# Antibody substitutions against Selenoprotein W-related protein

The target, Selenoprotein W-related protein: MHVDIEYCVPCGLRDHAIDLQTALLDEYGRDLDGVRLTPDHGGVFRVAADGETVWDKDEEGSIDVDAIVSRIGE

The starting antibody Fv, numbered sequentially along each chain: VH: QVQLVQSGAEVKKPGSSVKVSCKASGGTVNNALVSWVRQAPGQGLEYLGYIFQEEDLINYNEKFKGRVTITADKSTSTAYMELSSLRSEDTAVYYCARGGDEGGSYYIPMGVWGQGTMVTVSS VL: DVVMTQSPLSLPVTLGQPASISCRSSQSVQDSLGNNFLNWFQQRPGQSPRRLIYKGSNRDSGVPDRFSGSGSGTDFTLKISRVEAEDVGVYYCMQFLHLPFTFGQGTKLEIK

Predicted structure:
Amino acid sequence: MHVDIEYCVPCGLRDHAIDLQTALLDEYGRDLDGVRLTPDHGGVFRVAADGETVWDKDEEGSIDVDAIVSRIGE
Amino acid sequence: QVQLVQSGAEVKKPGSSVKVSCKASGGTVNNALVSWVRQAPGQGLEYLGYIFQEEDLINYNEKFKGRVTITADKSTSTAYMELSSLRSEDTAVYYCARGGDEGGSYYIPMGVWGQGTMVTVSS
Amino acid sequence: DVVMTQSPLSLPVTLGQPASISCRSSQSVQDSLGNNFLNWFQQRPGQSPRRLIYKGSNRDSGVPDRFSGSGSGTDFTLKISRVEAEDVGVYYCMQFLHLPFTFGQGTKLEIK
């Protein structure tokens, strides 16, 4: 499984992206093929697993690291 | 306390290019969002683009796409903006502006401004 | 592009009186976390712009507390509680949620 985290740099979301990456690696470790961080703009915070969106800040209204980690494991 | 010093005024002919420099002192240009903004005489402010070199992120205002190139040189703490195919309506003061250096706000745009560079395009 | 509309464009104010500048955006500049991606700038005559307020309501270091920003979403206000002679200049709002970043037209504040 490849996880991609796209985050808005001018929004100050880099630390949220790093926290999520750390949490995914702590929970799943070797079961992941990688966790990519993609800098972007426009208010984005989007998490995809193998190209399928798992979390979108604009749809969910939040960045909940524990909920994202749990959803990835489903 | 970061300060931004820009290169001097330029007079250019239509169809030529101009490259404006923006040197940081008391800080750097690579670890903050550096924007370029212009102001035609008697007019408002217009965004040209930004670079955040440490994040490999560059944006250009599509109005100027193909004519604007923004770069940064970490070793000299200098950002550059080049505008090609100059027209008379490109006559303006060109500003660089960097995110601030206090309170962790260096990613929030335009906290510190250069003194401006007058570019005159005369036909 | 997101259009930023300022009102009024010309603002004559008696020294010592309050001033209020409105900025409206054609799209929300508030993200889904409730952050407002709007800055206010002051440009004194012959000078570079100076940021006064970032993210809607946060005053930059060294900005007098007579300046305040408020609003959310599409409607924002810059207030000066008591105008001083040094406040003469042009004030701009700018949104930075959507690309390209866009400025309002400017509000010219003058002492009458």
């Amino acid at each position: 499984m490849h996880v991609d985290i796209e985050y808005c740099v001018p929004c100050g979301l880099r630390d949220h992206a790093i926290d999520l990456q750390t949490a995914l690696l702590d929970e799943y470790g070797r079961d992941l093929d990688g966790v990519r961080l993609t800098p972007d703009h426009g208010g984005v915070f989007r998490v995809a697993a193998d190209g399928e969106t798992v979390w979108d800040k604009d749809e969910e209204g939040s960045i909940d690291v524990d909920a994202i980690v749990s959803r990835i494991g489903e | 306390q970061v300060q931004l010093v820009q290169s001097g005024a330029e007079v250019k002919k239509p169809g030529s290019s101009v490259k404006v420099s923006c040197k940081a002192s008391g800080g750097t240009v690579n670890n903050a969002l550096v924007s370029w903004v212009r102001q035609a005489p008697g007019q408002g402010l217009e965004y040209l683009g930004y670079i955040f070199q440490e994040e490999d992120l560059i944006n250009y205002n599509e109005k100027f796409k193909g004519r604007v190139t923004i770069t940064a040189d970490k070793s000299t703490s200098t950002a550059y903006m080049e505008l090609s195919s100059l027209r008379s309506e490109d006559t303006a003061v060109y500003y660089c502006a960097r995110g601030g250096d206090e309170g962790g706000s260096y990613y929030i745009p335009m906290g510190v401004w250069g003194q401006g560079t007058m570019v005159t395009v005369s036909s | 592009d997101v259009v930023m509309t300022q009102s009024p464009l010309s603002l004559p104010v008696t020294l010592g009186q309050p001033a209020s500048i409105s900025c409206r955006s054609s799209q929300s500049v508030q993200d889904s976390l409730g952050n407002n991606f709007l800055n206010w700038f002051q440009q004194r005559p012959g000078q570079s712009p100076r940021r006064l307020i970032y993210k809607g309501s946060n005053r930059d270091s060294g900005v007098p507390d007579r300046f305040s920003g408020s609003g959310s979403g599409t409607d924002f206000t810059l207030k000066i509680s008591r105008v001083e002679a040094e406040d003469v200049g042009v004030y701009y709002c700018m949104q930075f949620l959507h690309l390209p970043f866009t400025f309002g037209q400017g509000t010219k504040l003058e002492i009458k």

All structures and outcomes described here were computed from a structural model, and none was confirmed by measurement.

## 1. VL L33->W

VL L33, in CDR-L1, rested against target K57, S62 and I63. With tryptophan there, the design was predicted to bind worse than the starting Fv, which remained the current lead. No reliable binding arrangement emerged, perhaps because the indole was too bulky.

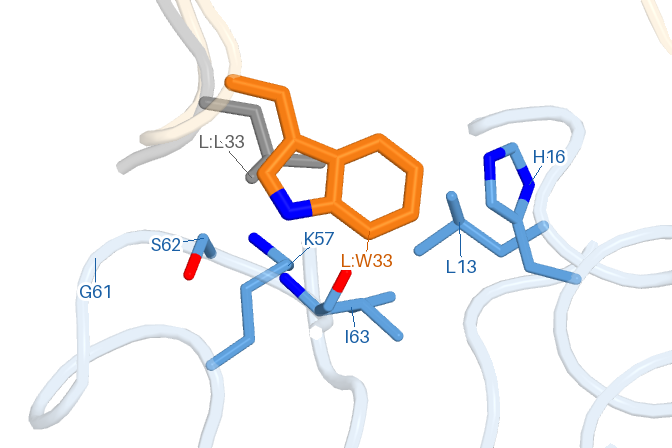
VL L33->W, with the old side chain gray, the new one orange and target residues, including K57, S62 and I63, blue. Here and below, any dashes link polar atoms that lie close in one sampled model; some don't hold up in repeat predictions, and the text doesn't count them.

## 2. VL L33->H

Histidine replaced the same leucine beside target K57, S62 and I63. The calculation disfavored it and left its contacts uncertain. A polar ring may be a poor substitute for an aliphatic group next to target I63.

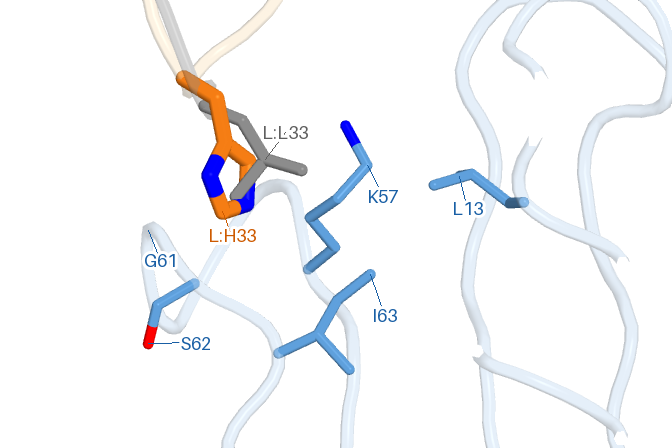
VL L33->H near target K57, S62 and I63.

## 3. VH Y107->N, VL D31->Y and VL F96->L

VH Y107 lay against target C11 and G12, VL D31 formed a salt bridge with target K57, and VL F96 grazed target P10. Predicted affinity decreased when all three were replaced. The antibody could not be placed with confidence, and although losing the charge pair was a plausible cost, no single substitution could be blamed.

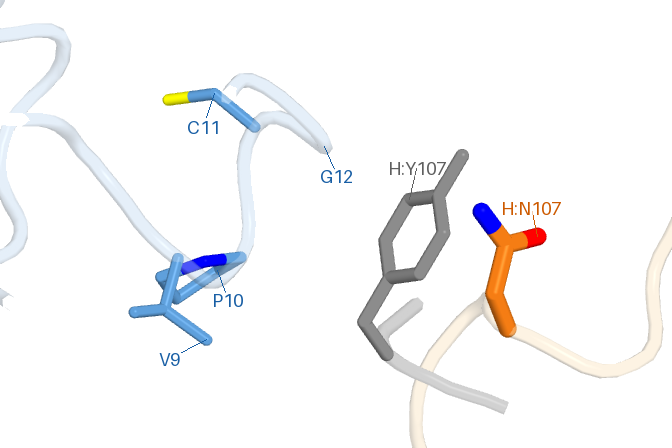
VH Y107->N, overlaid on the earlier design's pose, with target V9 through G12.

## 4. VL S32->D

Aspartate replaced VL S32, which hydrogen-bonded to target D58 and K57, including the lysine's backbone. The substitution was predicted to destabilize the complex. Its geometry was unresolved, but a carboxylate would lack serine's donor hydroxyl and might repel target D58.

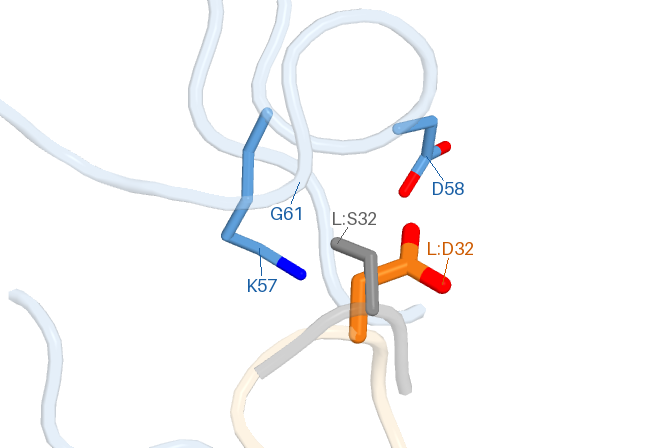
VL S32->D near target K57, D58 and G61.

## 5. VH E55->W, VH Y107->W and VL L33->I

VH E55 hydrogen-bonded to target Y7, touched V9 and formed a salt bridge with R14. VH Y107 covered target C11 and G12, while VL L33 met target K57, S62 and I63. The design replacing all three was expected to be a weaker binder. It yielded no dependable structure, so added bulk and lost charge remained only possible causes.

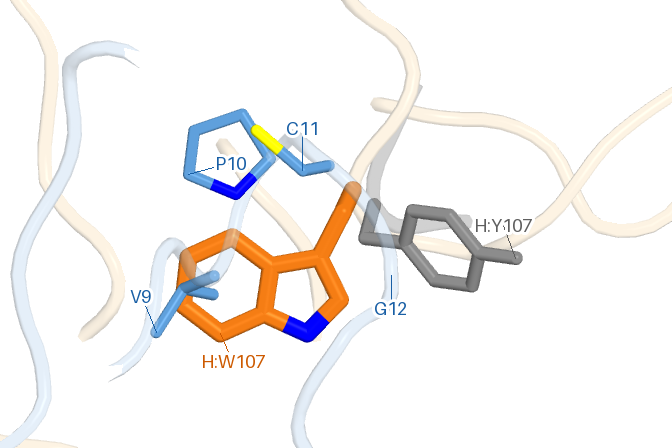
VH Y107->W, superimposed on the earlier design's pose, with target V9 through G12.

## 6. VH E55->D

This substitution shortened the CDR-H2 acid that contacted target Y7, V9 and R14. Predicted affinity increased greatly, and the design became the current lead. VH D55 kept the hydrogen bond and salt bridge while trading target V9 for P39. VH F52 and Y107 gained contact with target R14, and VH L57 with target P39. The shorter acid probably let the neighboring side chains settle closer.

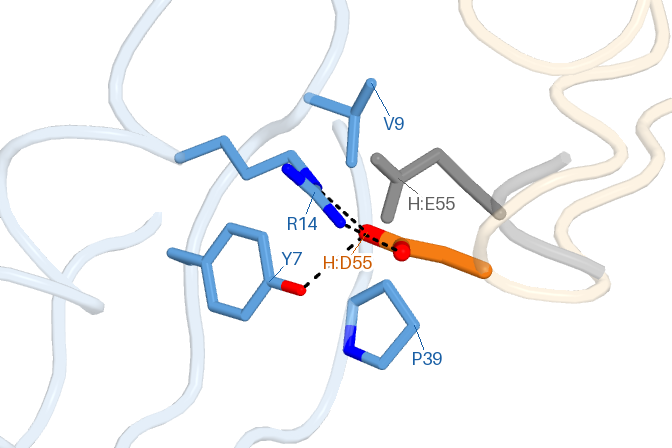
VH E55->D among target Y7, V9, R14 and P39.

## 7. VH L57->F, VH I108->R and VL S32->I

In the current lead, VH L57 touched target V9, P39 and D40, VH I108 brushed target P10, and VL S32 hydrogen-bonded to target K57 and D58. The combined substitutions were strongly disfavored by the calculation, which gave no trustworthy contacts. Isoleucine lacks serine's hydroxyl, but that loss could not be separated from the other changes.

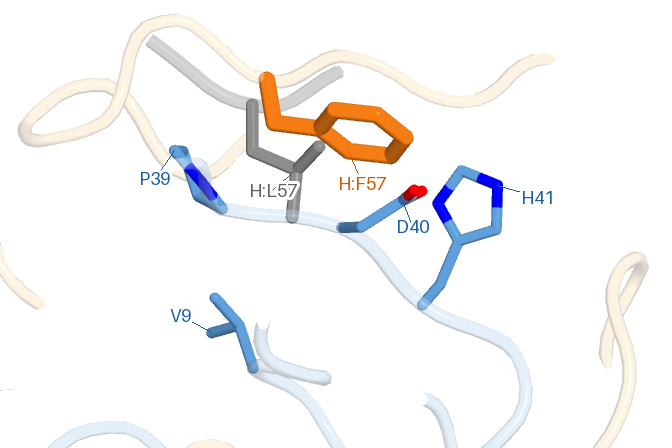
VH L57->F, laid onto the earlier design's pose, with target V9, P39, D40 and H41.

## 8. VL L33->R

Arginine took the place of the leucine adjoining target K57, S62 and I63. The design was predicted to bind far worse, and its placement was uncertain. Repulsion by target K57 may have contributed, although the tryptophan and histidine results suggested a broader preference for a compact nonpolar group.

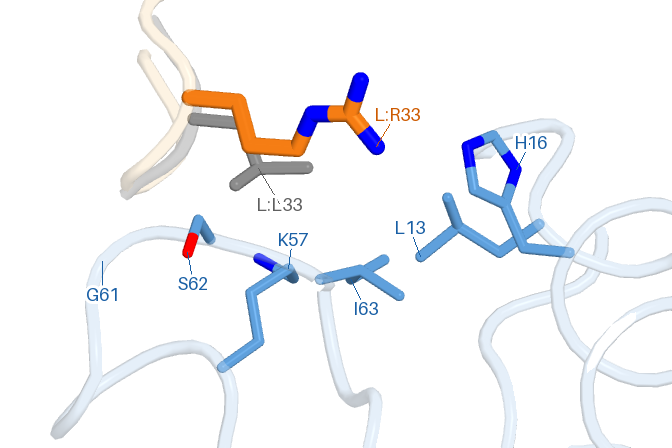
VL L33->R near target K57, S62 and I63.

## 9. VL L97->F

VL L97, in CDR-L3, made only glancing contact with target G42 and G43. With phenylalanine, predicted affinity decreased sharply. The ring lay against target G42, VH L57 lost target D40, and VH Y107 gained a hydrogen bond to target D15. These modest shifts did not explain so large a decline.

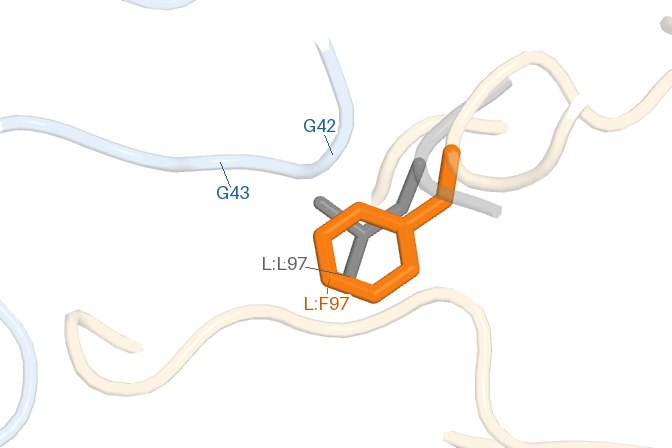
VL L97->F beside target G42 and G43.

## 10. VH D55->S

Serine replaced the aspartate that engaged target Y7, R14 and P39. This was predicted to destabilize the complex greatly. VH S55 retained only target P39, and among other shifts VL S32 lost a hydrogen bond to target K57. A new hydrogen bond from VH Y107 to target R14 apparently could not make up for the missing carboxylate.

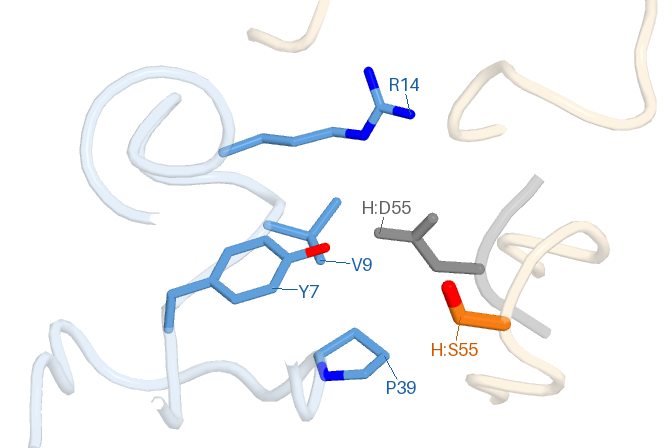
VH D55->S among target Y7, V9, R14 and P39.

## 11. VH F52->W

VH F52 sat against target V9 and R14. The tryptophan design was expected to be a weaker binder than the current lead. It kept target V9 but lost R14, suggesting that the larger ring could not fit against both.

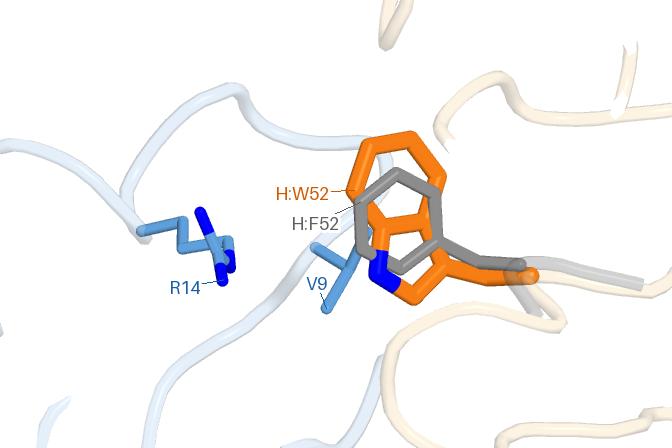
VH F52->W beside target V9 and R14.

## 12. VH L57->S

Serine was substituted for the leucine spanning target V9, P39 and D40. The calculation disfavored the change. VH S57 reached only target P39, and the salt bridge to target R14 passed from VH D55 to VH E54. VH Y50 and VL F96 also lost target P10, so leucine may have helped seat the wider interface.

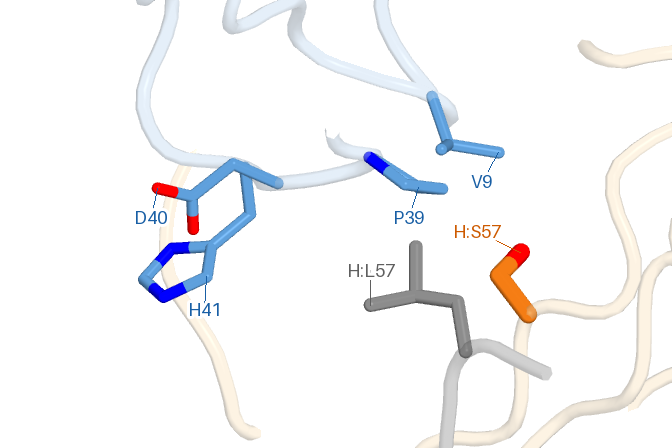
VH L57->S near target V9, P39, D40 and H41.

## 13. VH L57->Y

The same leucine, against target V9, P39 and D40, became tyrosine. This design was predicted to bind worse. Tyrosine kept those partners, but contacts shifted elsewhere: VH Y50 lost target P10, and VH Y107 exchanged target V9 and R14 for C11. Together with serine, it suggested that the site needed leucine's size and nonpolar character.

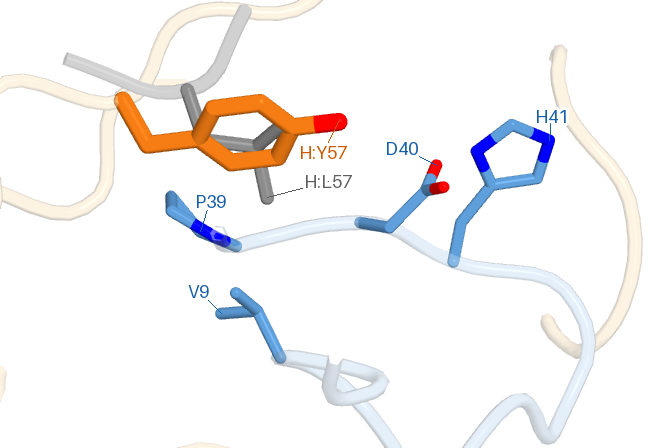
VH L57->Y near target V9, P39, D40 and H41.

## 14. VL F37->Y

This substitution added a hydroxyl to the CDR-L1 ring touching target C11. It was predicted to stabilize the complex and joined VH D55 in the current lead. VL Y37 still touched target C11, with no hydrogen bond of its own to the target. VH Y107 gained a hydrogen bond to target R14 but lost V9. VL S32 and L33 settled against target D58 and G61, respectively, though the serine lost a bond to target K57. The benefit was probably indirect.

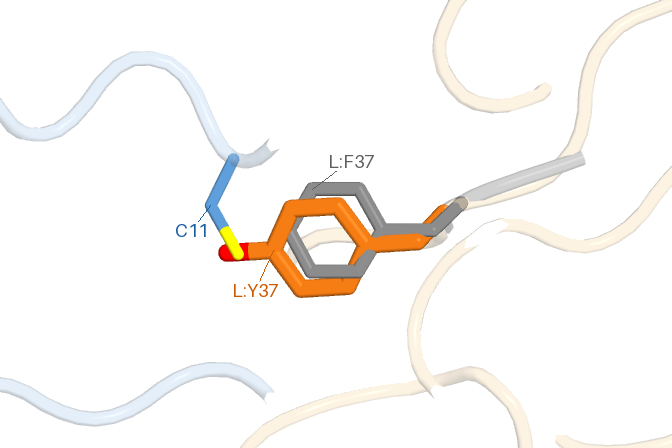
VL F37->Y beside target C11.

## 15. VH P109->Q, VL L99->G and VL F101->Q

VH P109 and VL F101 both contacted target P10, and VL L99 leaned on target H41. Replacing them together decreased predicted affinity. VH Q109 only skimmed target P10, neither new VL residue held a steady contact, and VL F96 lost target P10 as well. The collective loss of nonpolar packing was the likely cause.

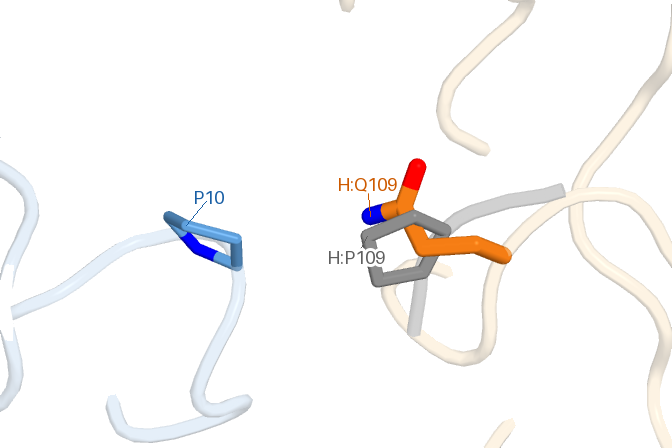
VH P109->Q beside target P10.

## 16. VL F96->Y

Tyrosine replaced the phenylalanine resting on target P10. Predicted affinity was essentially unchanged, and the current lead was retained. The ring still met target P10, while VH Y107 regained target V9 and VL L33 lost target G61. The hydroxyl seemed to be tolerated without adding anything.

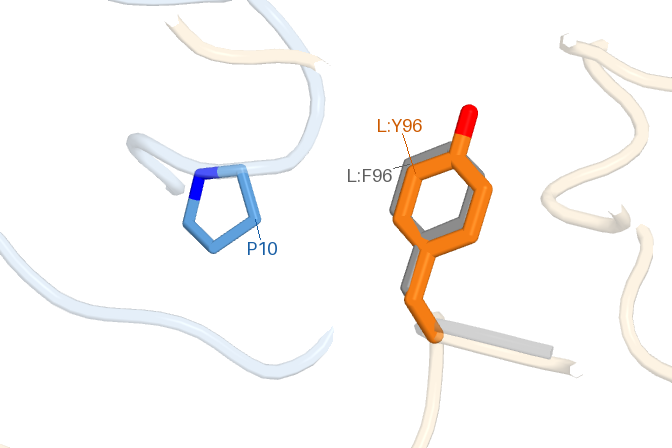
VL F96->Y beside target P10.

## 17. VH E102->D, VH Y107->H and VL L99->V

VH E102 had no persistent target contact, VH Y107 touched target G12 and hydrogen-bonded to R14, and VL L99 met target H41. The design was predicted to bind better and became the current lead. VH H107 nestled against target P10 and G12 and hydrogen-bonded to their backbones. VL V99 kept target H41, and VH D102 remained without a steady partner.

VL S32 regained its lost bond to target K57, VL L97 traded packing for a backbone-to-backbone hydrogen bond with target G42, and VL L33 lost target G61. The compact imidazole may have suited the target loop's backbone, but no design isolated its contribution.

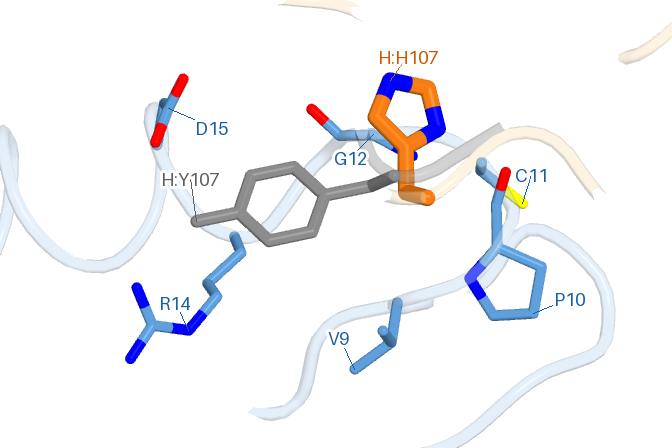
VH Y107->H near target P10, C11, G12 and R14.

## The resulting design and the target's preferences

The best design overall: VH: QVQLVQSGAEVKKPGSSVKVSCKASGGTVNNALVSWVRQAPGQGLEYLGYIFQEDDLINYNEKFKGRVTITADKSTSTAYMELSSLRSEDTAVYYCARGGDDGGSYHIPMGVWGQGTMVTVSS VL: DVVMTQSPLSLPVTLGQPASISCRSSQSVQDSLGNNYLNWFQQRPGQSPRRLIYKGSNRDSGVPDRFSGSGSGTDFTLKISRVEAEDVGVYYCMQFLHVPFTFGQGTKLEIK

It carried VH E55->D, E102->D and Y107->H with VL F37->Y and L99->V. Its interface was modelled with confidence, and it was expected to be a far stronger binder than the start.

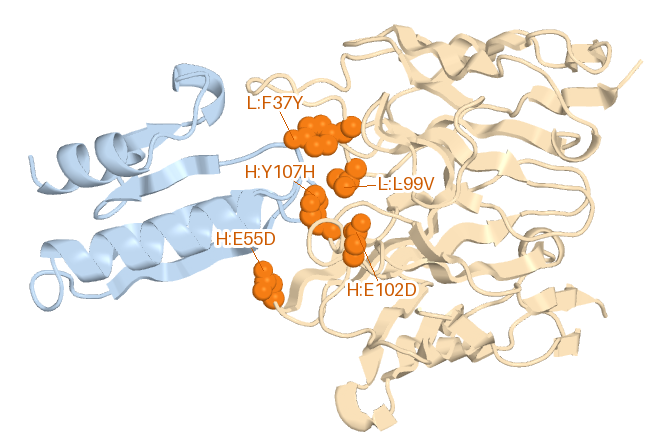
The final complex, with the target pale blue, the binder pale orange and side chains that differ from the start as orange spheres.

The predictions most clearly favored a short acid at VH 55, facing target Y7 and R14, flanked by phenylalanine at VH 52 and leucine at VH 57. Around target P10 and C11, they favored largely nonpolar packing, with tyrosine at VL 37 and either phenylalanine or tyrosine at VL 96. Histidine at VH 107 and valine at VL 99 were supported only in combination with VH D102. Near target K57, the preferred arrangement kept an acid at VL 31, a small hydrogen-bond donor at VL 32 and leucine at VL 33.

The predictions argued against removing the VH 55 carboxylate, shrinking VH 57 to serine or stripping the nonpolar contacts around target P10 and H41. They also disfavored an acid at VL 32, histidine or arginine at VL 33, and bulkier aromatic side chains at VH 52, VH 57, VL 33 or VL 97.